# Recognizing a Chitinophaga DUF4265 protein with a minibinder

A surface that mixes exposed hydrophobic side chains, open strand edges and scattered charges makes competing demands on a partner, which must cover the nonpolar patches without stranding the polar groups between them. The DUF4265 domain-containing protein from Chitinophaga posed this problem for an 89-residue minibinder. All structures here were modelled, and each gain, loss or preservation of binding was judged by computation rather than measured.

Target sequence: MWALIIDKEKGYYKIDNIPFYAPMIASDDIVYAEYDETEERLTYRRTIEVSGNSTIQVVIMDEAQDIEVLRAIFKDIGCESEGTGGRYFVVEIPAQLEYSTVRIKLEQLKDDGIIDYAEPYLSDNHQY

Starting binder: QKDKTFTVDKSSVKTEEEAEELLKELESEAKEFFKGYSSKEAKQRERFYRILIKELAKFIIKENKKPQEEGDRVPIPHEIQITFTEVDV

This is the structural model for those sequences.
Amino acid sequence: MWALIIDKEKGYYKIDNIPFYAPMIASDDIVYAEYDETEERLTYRRTIEVSGNSTIQVVIMDEAQDIEVLRAIFKDIGCESEGTGGRYFVVEIPAQLEYSTVRIKLEQLKDDGIIDYAEPYLSDNHQY
Amino acid sequence: QKDKTFTVDKSSVKTEEEAEELLKELESEAKEFFKGYSSKEAKQRERFYRILIKELAKFIIKENKKPQEEGDRVPIPHEIQITFTEVDV
């Protein structure tokens, strides 16, 4: 994950990307991190303050589809996303956006055989 | 039996050989999770996880090559998880 320094002396960092495989972490969360001797780098320890954003994992199941067209669909309803260069991208559900709006689109694309998706982390704002 | 979560210790996957072994292990676990299912939906869900697992190997290699910083950003390594979920009816 990439993060911005909030308070280096306290070890507080704000997550500045959408996590691809991180459990229970979303963009804009404030986390505690410290140097880990085994990893030989700054390493996540715990979440200090949740942003209220959520993370969705999306895979393109129809190889004829263009990832940028699909990502634009989510952008148009208010969701940022990040790709891997392949058929996998992650979508941020912003705290103020109703998840039902996004979930309807996710289900439509899934039912059309275009995508499948997982919900690795839904914040309290996005429980259904 | 509903969900199955795999946690990857990032310190245990440092070489391409170790990443390939992780891929084989996770693909085997996905196959076992969906073993009793023969529906079209189950096959598509297994394919979803197989793609997600292949992308994980690329992700781990990329994370191992991240610089100590990029502009005003710093990398933060974290625990890696994949959770297999049951097929909805």

The binder laid its second helix across target Val59, Met61 and Tyr88, paired its second strand with the target's N-terminal strand, and ran its third past target Tyr21. Each mutant was compared with the parent sequence, the best design up to that point. Mutations always refer to the binder.

## Glu55Lys/Leu56Arg/Glu70Asp/Ile82Val

Glu55 hydrogen-bonded to target Thr84, Leu56 and Ile82 flanked target Tyr21, and Glu70 touched target Trp2. In the calculations, this mutant appeared to compromise binding severely. Lys55 lost the hydrogen bond and Val82 left the tyrosine. Added positive charge near target Arg87 may also have been unfavorable.

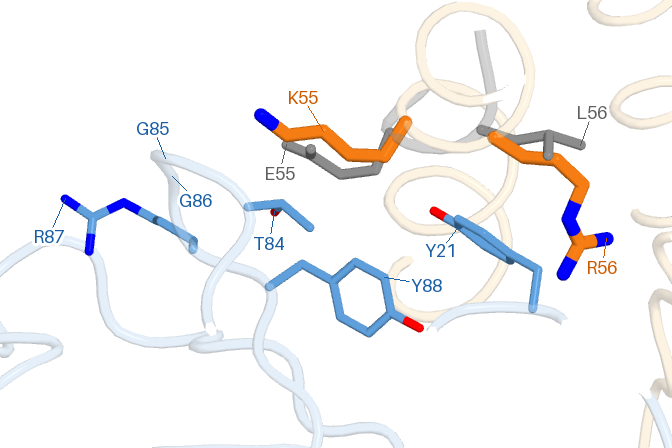
Glu55Lys and Leu56Arg near target Tyr21, Thr84 and Tyr88, with old side chains gray, new ones orange and target residues blue. Dashes in these pictures mark polar contacts in a single prediction; a bond that most other predictions lack is treated as absent in the text.

## Lys10Glu/Arg47Gln/Leu56Ala/Glu70Val

Lys10 had no steady partner, and helical Arg47 bridged to target Glu63 but lay near target Arg87. Leu56 and Glu70 met target Tyr21 and Trp2. Swapped into the parent sequence, these changes were predicted to boost binding, and they were kept. Gln47 gave up the salt bridge but still rested on target Met61, while Ala56 and Val70 retained their aromatic partners. Relief of charge repulsion plausibly contributed.

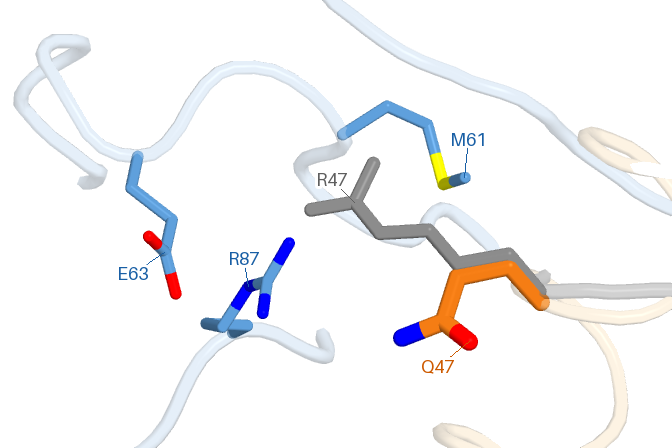
Arg47Gln beside target Met61, Glu63 and Arg87.

## Leu52Ile/Glu63Lys

Both sites lay in the second helix, Leu52 against target Val59 and Tyr88, and Glu63 hydrogen-bonded to the backbone of target Met1. The computed result was much weaker binding. Ile52 kept those contacts and added others, whereas Lys63 lost the bond and only grazed target Met1 and Arg41. Charge reversal or β-branching within the helix could have been responsible.

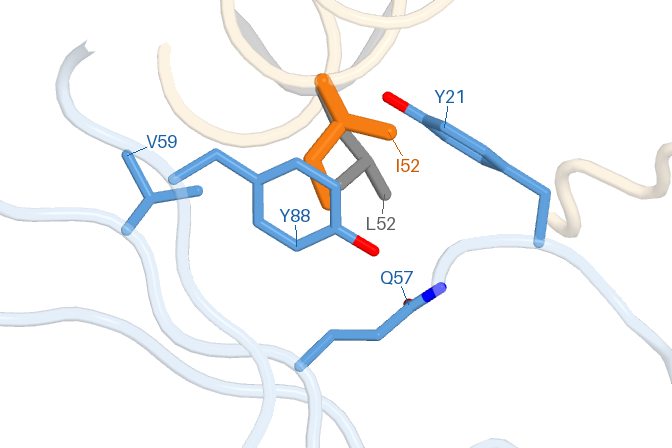
Leu52Ile among target Tyr21, Gln57, Val59 and Tyr88.

## Leu52Tyr/Lys66Arg/Val74Ile/Glu79Met

Besides Leu52, this mutant altered loop residue Lys66 on target Trp2, strand residue Val74 on target Ile5, Tyr13 and Leu42, and Glu79, which skimmed target Pro23. Modelled binding appeared to suffer greatly. Tyr52 hydrogen-bonded to target Gln57 but lost its backbone bond to target Tyr21, and Ile74 left target Leu42. The larger ring may have displaced the helix.

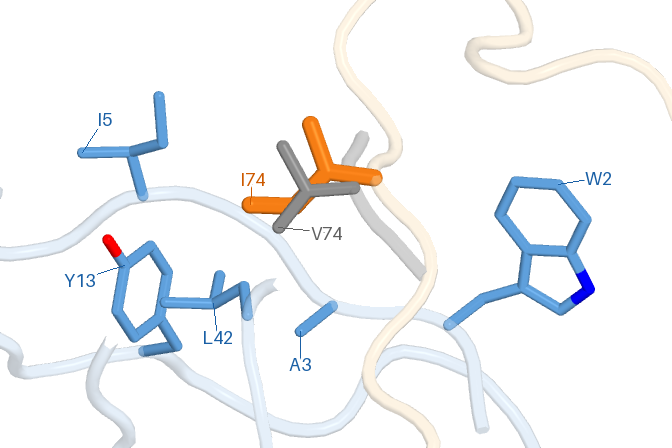
Val74Ile near target Ile5, Tyr13 and Leu42.

## Phe48Tyr/Lys66Glu/Val74Ile/Ile80Val

Helical Phe48 filled a patch formed by target Val59, Met61 and Asp116 through Ala118, and Ile80 touched target Tyr21. Together with the mutations at Lys66 and Val74, their replacement was predicted to impair binding sharply. Tyr48 lost target Ala118 and Ile74 lost target Ile5, although Glu66 hydrogen-bonded to target Trp2. A hydroxyl may have suited the largely nonpolar patch poorly.

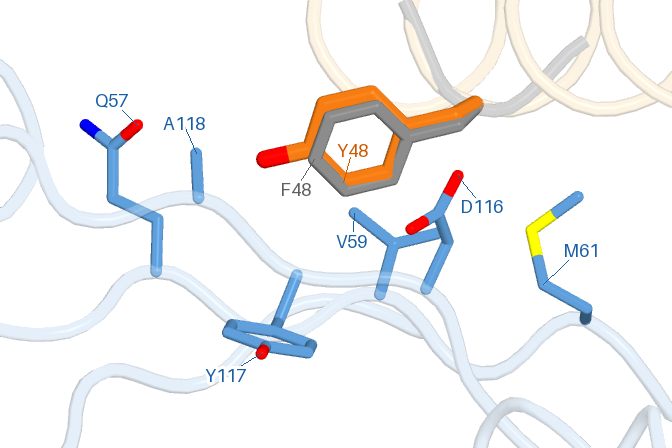
Phe48Tyr against target Val59, Met61 and Asp116 through Ala118.

## Arg73Val/Val74Gly

In the second strand, Arg73 formed a salt bridge with target Asp16, and Val74 covered target Ile5, Tyr13 and Leu42. Computation gave far weaker binding. The bridge disappeared, and Gly74 retained only its backbone pairing with target Ala3. Glycine probably both uncovered hydrophobic surface and loosened the strand.

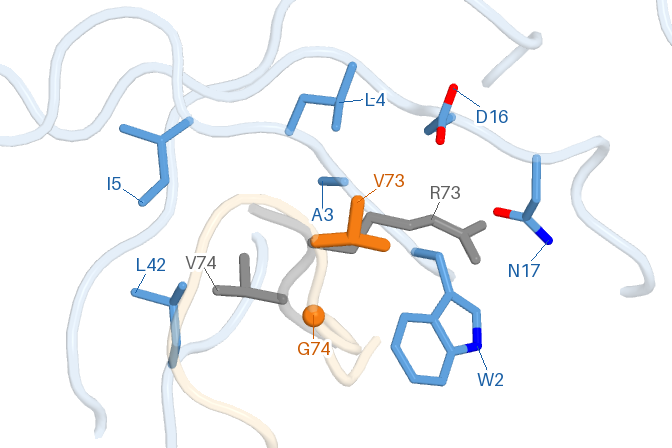
Arg73Val and Val74Gly near target Trp2, Ile5, Asp16 and Leu42.

## Phe48Gln/Val74Ile/Pro77Ala/Ile82His

Along with the hydrophobic Phe48 and Val74, this mutant replaced strand residues Pro77, on target Arg41, and Ile82, on target Tyr21. It appeared in the model to compromise binding heavily. Gln48 lost target Tyr117 and Ala118, and His82 turned to target Gln57. The lost nonpolar packing likely outweighed a new backbone bond between Ala77 and target Leu42.

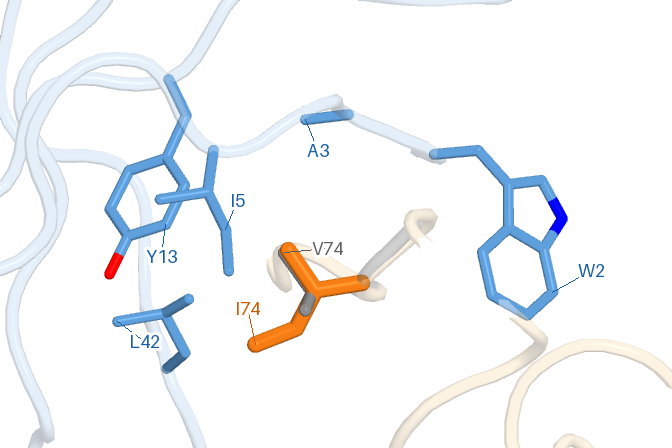
Val74Ile beside target Ala3, Ile5, Tyr13 and Leu42.

## Phe59Tyr/Pro77Ile

Helical Phe59 lay against target Phe20 and Tyr21, while Pro77 paired with the backbone of target Tyr44. Introduced into the parent sequence, the two mutations improved predicted binding and were carried forward. Tyr59 preserved the aromatic contacts. Ile77 reached target Glu39 and Thr43 and added a backbone bond to target Leu42. Unlike proline, it could donate an amide hydrogen, which may have helped the strands pair.

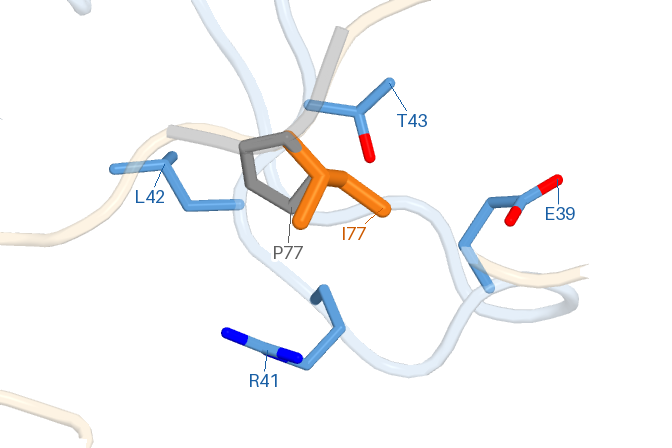
Pro77Ile beside target Glu39, Arg41, Leu42 and Thr43.

## Gln68Arg/Asp72Glu/Arg73Ile/Pro75Arg

Loop residues Gln68 and Asp72 only brushed the target, whereas Arg73 and Pro75 both leaned on target Trp2. The computed outcome was far weaker binding. No reliable placement of the binder emerged, so contacts could not explain the loss.

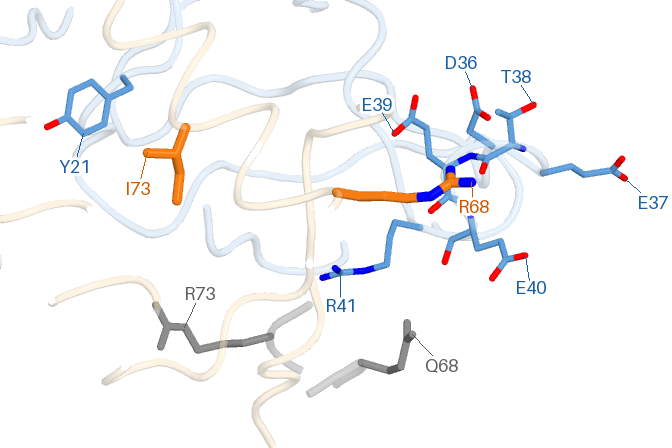
Arg73Ile and Gln68Arg overlaid on the parent's pose, with target Tyr21 and Asp36 through Arg41.

## Arg73Lys/Gln81Val

Arg73 bridged to target Asp16, and third-strand Gln81 paired with the backbone of target Tyr21 while touching target Pro23. The mutations appeared neutral in the calculations and were not adopted. Lys73 maintained the salt bridge and Val81 kept both interactions, suggesting that neither original side chain was uniquely suited.

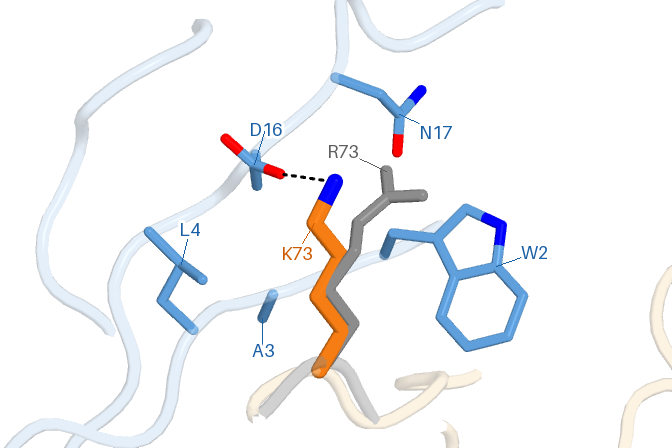
Arg73Lys near target Trp2, Leu4 and Asp16.

## Glu55Arg/Glu63Asp/Ile76Gly/Gln81Arg

Ile76, in the second strand, nestled among target Ala3, Tyr13, Ala33, Leu42 and Tyr44. Glu55, Glu63 and Gln81 bonded to target Thr84, Met1 and Tyr21, respectively. Placed in the parent sequence, the four changes greatly impaired predicted binding. Gly76 kept only its backbone pairing with target Met1. The vacated pocket was the likeliest cause, and new salt bridges, including one from Asp63 to target Arg41, did not compensate.

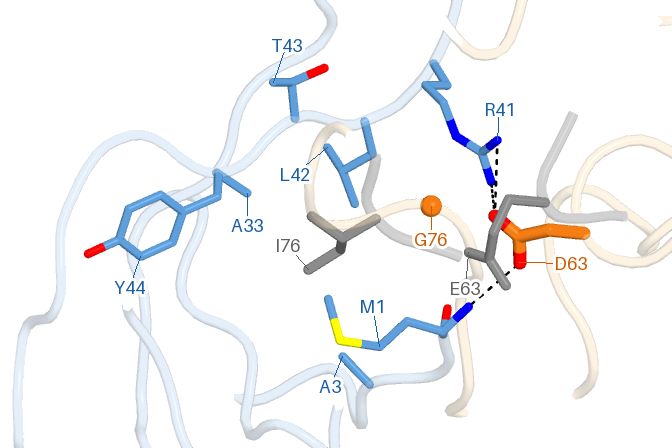
Ile76Gly and Glu63Asp near target Met1, Ala3, Ala33, Arg41, Leu42 and Tyr44.

## Ser11Lys/Phe48Asn/Leu52Val/Asp72Phe

Loop residue Ser11 hydrogen-bonded to target Glu39, Phe48 and Leu52 shared target Val59, and Asp72 was peripheral. Much weaker binding was computed, and the model found no dependable arrangement of the complex. Shrinking both helical side chains may have removed too much nonpolar surface, although no contacts were available to confirm this.

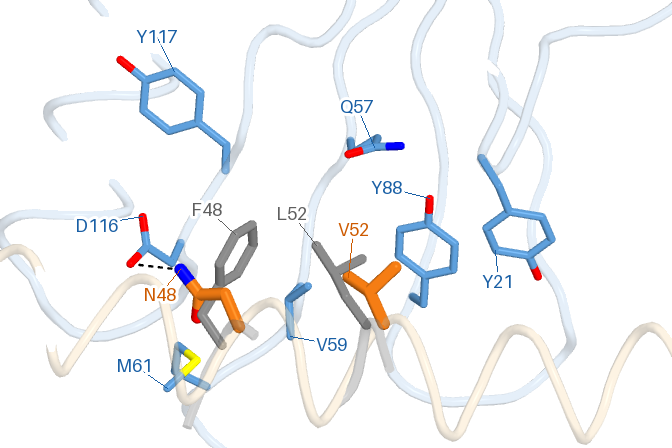
Phe48Asn and Leu52Val with target Val59, Met61, Tyr88 and Tyr117.

## Glu63Leu/Gln81Asn

Glu63 bonded to the backbone of target Met1, and Gln81 to that of target Tyr21. This pair appeared to compromise modelled binding severely. Asn81 kept its contacts, but Leu63 could not reproduce the side-chain hydrogen bond. That loss may have mattered, as may asparagine's weak preference for strands.

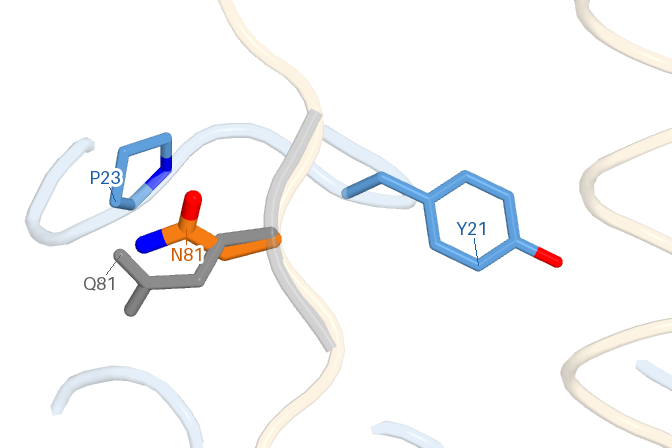
Gln81Asn beside target Tyr21 and Pro23.

## Phe48Leu/Pro67Ser/Val74Phe/Ile80Val

Phe48 and Val74 occupied their hydrophobic patches, loop residue Pro67 touched target Trp2, and Ile80 touched target Tyr21. Swapped in, these changes left predicted binding about the same and were set aside. Leu48 lost target Ala118, Phe74 lost target Leu42, and Ser67 left the tryptophan. Nonpolar character at 48 and 74 apparently sufficed, so similar contact losses could not alone explain the earlier Tyr48 and Ile74 mutants.

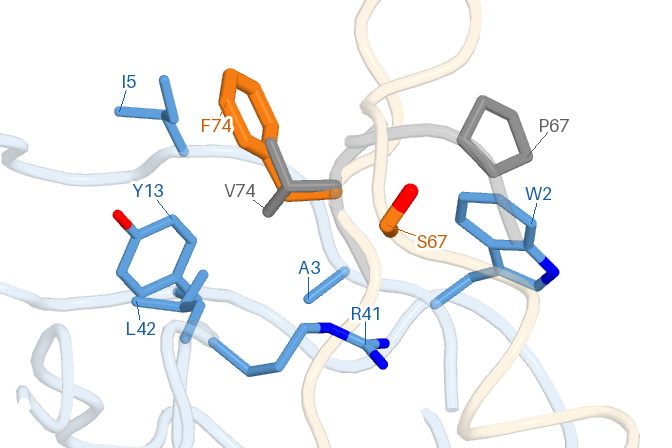
Val74Phe and Pro67Ser near target Trp2, Ile5, Tyr13 and Arg41.

## Ala30Leu/Lys66Leu/Glu79Ile/Ile80Val

Ala30, in the first helix, made no lasting target contact. Lys66 lay on target Trp2, and Glu79 and Ile80 were beside target Tyr21. Tighter binding was computed, and this mutant became the parent sequence. The mutated sites kept the same partners, while binder Glu69 gained a salt bridge to target Lys8. Leucine may have suited the indole better, and Ile79 may have steadied its strand, but the contacts identified no single cause.

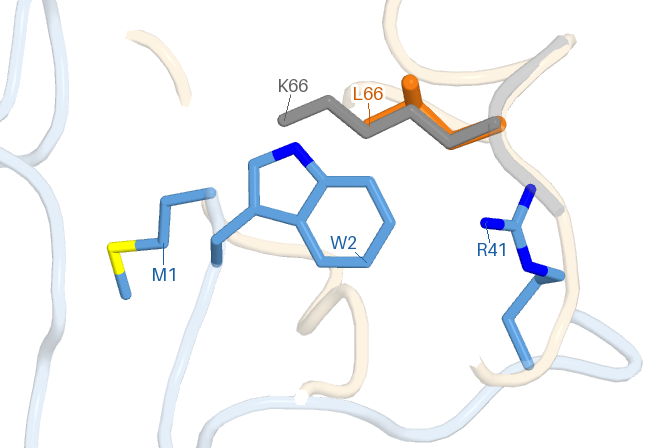
Lys66Leu near target Met1, Trp2 and Arg41.

## Leu52Phe/Glu55Arg/Asp72Leu/Val80Ile

Leu52 and Glu55 both touched target Tyr88, Asp72 now paired with the backbone of target Ile5, and Val80 met target Tyr21. The calculations indicated severely compromised binding. Phe52 left target Val59 and Leu72 lost the pairing, although Arg55 bonded to target Thr84. A poor fit at 52 or positive charge at 55 would have agreed with earlier mutants.

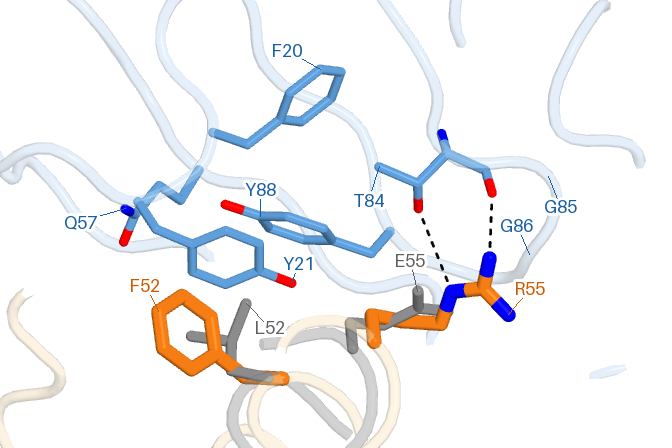
Glu55Arg and Leu52Phe near target Tyr21, Gln57, Thr84 and Tyr88.

## Arg73Val/Ile77Gln/Ile79Val/Gln81Tyr

Among these strand residues, Arg73 bridged to target Asp16, Ile77 and Gln81 made backbone pairings, and Ile79 grazed target Pro23. Their replacement did not appreciably alter predicted binding, and the parent sequence stood. The pairings survived, Tyr81 reached target Met24, and Val73 gave up the bridge. Its apparent dispensability pointed to Gly74 as the main liability in Arg73Val/Val74Gly.

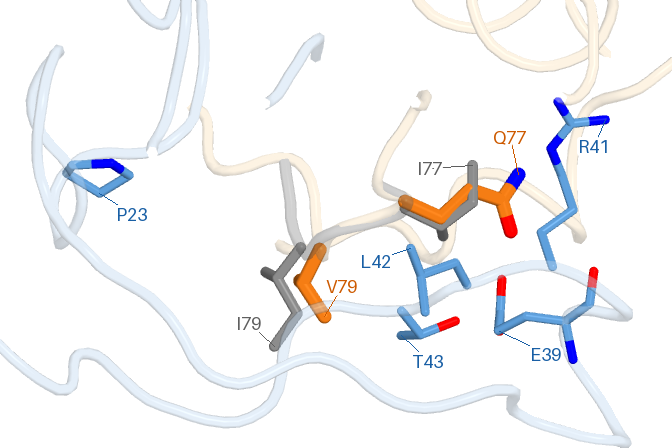
Ile77Gln and Ile79Val near target Pro23, Arg41, Leu42 and Thr43.

## Asp9Lys/Arg45Lys/Asp72Lys/Arg73Tyr

First-strand Asp9 sat near the like-charged target Glu39, helical Arg45 bridged to target Asp116, and Asp72 and Arg73 engaged target Ile5 and Asp16. Computed binding was essentially unaltered, and the mutations were not retained. Lys9 gained a salt bridge, Lys45 and Lys72 kept their bonds, and Tyr73 traded a salt bridge for packing. These changes may have offset one another or simply mattered little.

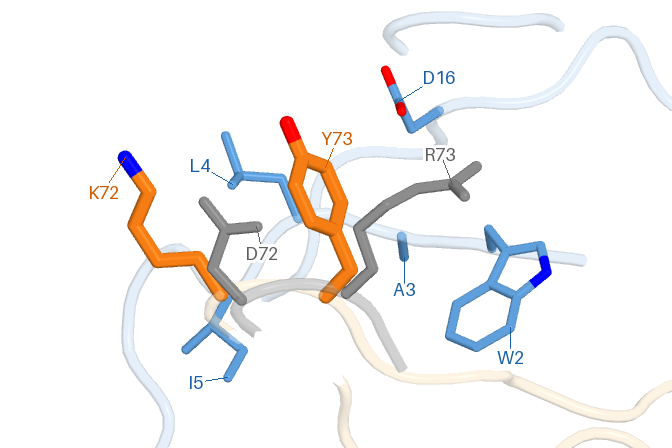
Arg73Tyr and Asp72Lys near target Trp2, Leu4, Ile5 and Asp16.

## What the target asked of a binder

The best design combined Lys10Glu/Arg47Gln/Leu56Ala/Glu70Val, Phe59Tyr/Pro77Ile and Ala30Leu/Lys66Leu/Glu79Ile/Ile80Val. It was predicted to bind far better than the starting binder, through a confidently modelled interface.

Final binder: QKDKTFTVDESSVKTEEEAEELLKELESELKEFFKGYSSKEAKQREQFYRILIKEAAKYIIKENKLPQEVGDRVPIIHIVQITFTEVDV

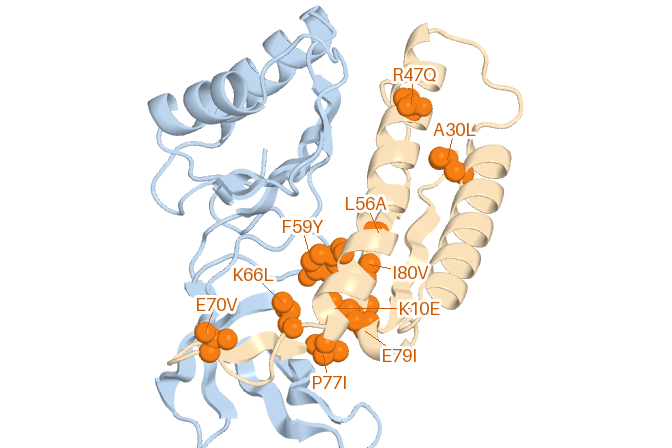
The final complex, with the target pale blue, the binder pale orange and side chains that differ from the start as orange spheres.

Because mutations came in groups, preferences at single positions remained inferences. The predictions favored a second strand paired through its backbone with the target, with valine or phenylalanine at binder position 74, isoleucine filling the pocket at 76, and a residue able to donate a backbone hydrogen bond at 77. On the helix, they favored phenylalanine or leucine at 48 and leucine at 52 over target Val59, neutral glutamine at 47, and glutamate at 55 and 63. Target Tyr21 was best surrounded by binder Ala56, Tyr59, Val80 and Ile82, and target Trp2 by nonpolar residues at 66 and 70. Positions 73 and 81 accepted varied side chains.

The predictions disfavored mutants with glycine at 74 or 76, isoleucine at 74, polar groups at 48, positive charge at 55, or any tested replacement of Leu52 or Glu63. Overall, they favored nonpolar coverage and backbone pairing over additional salt bridges.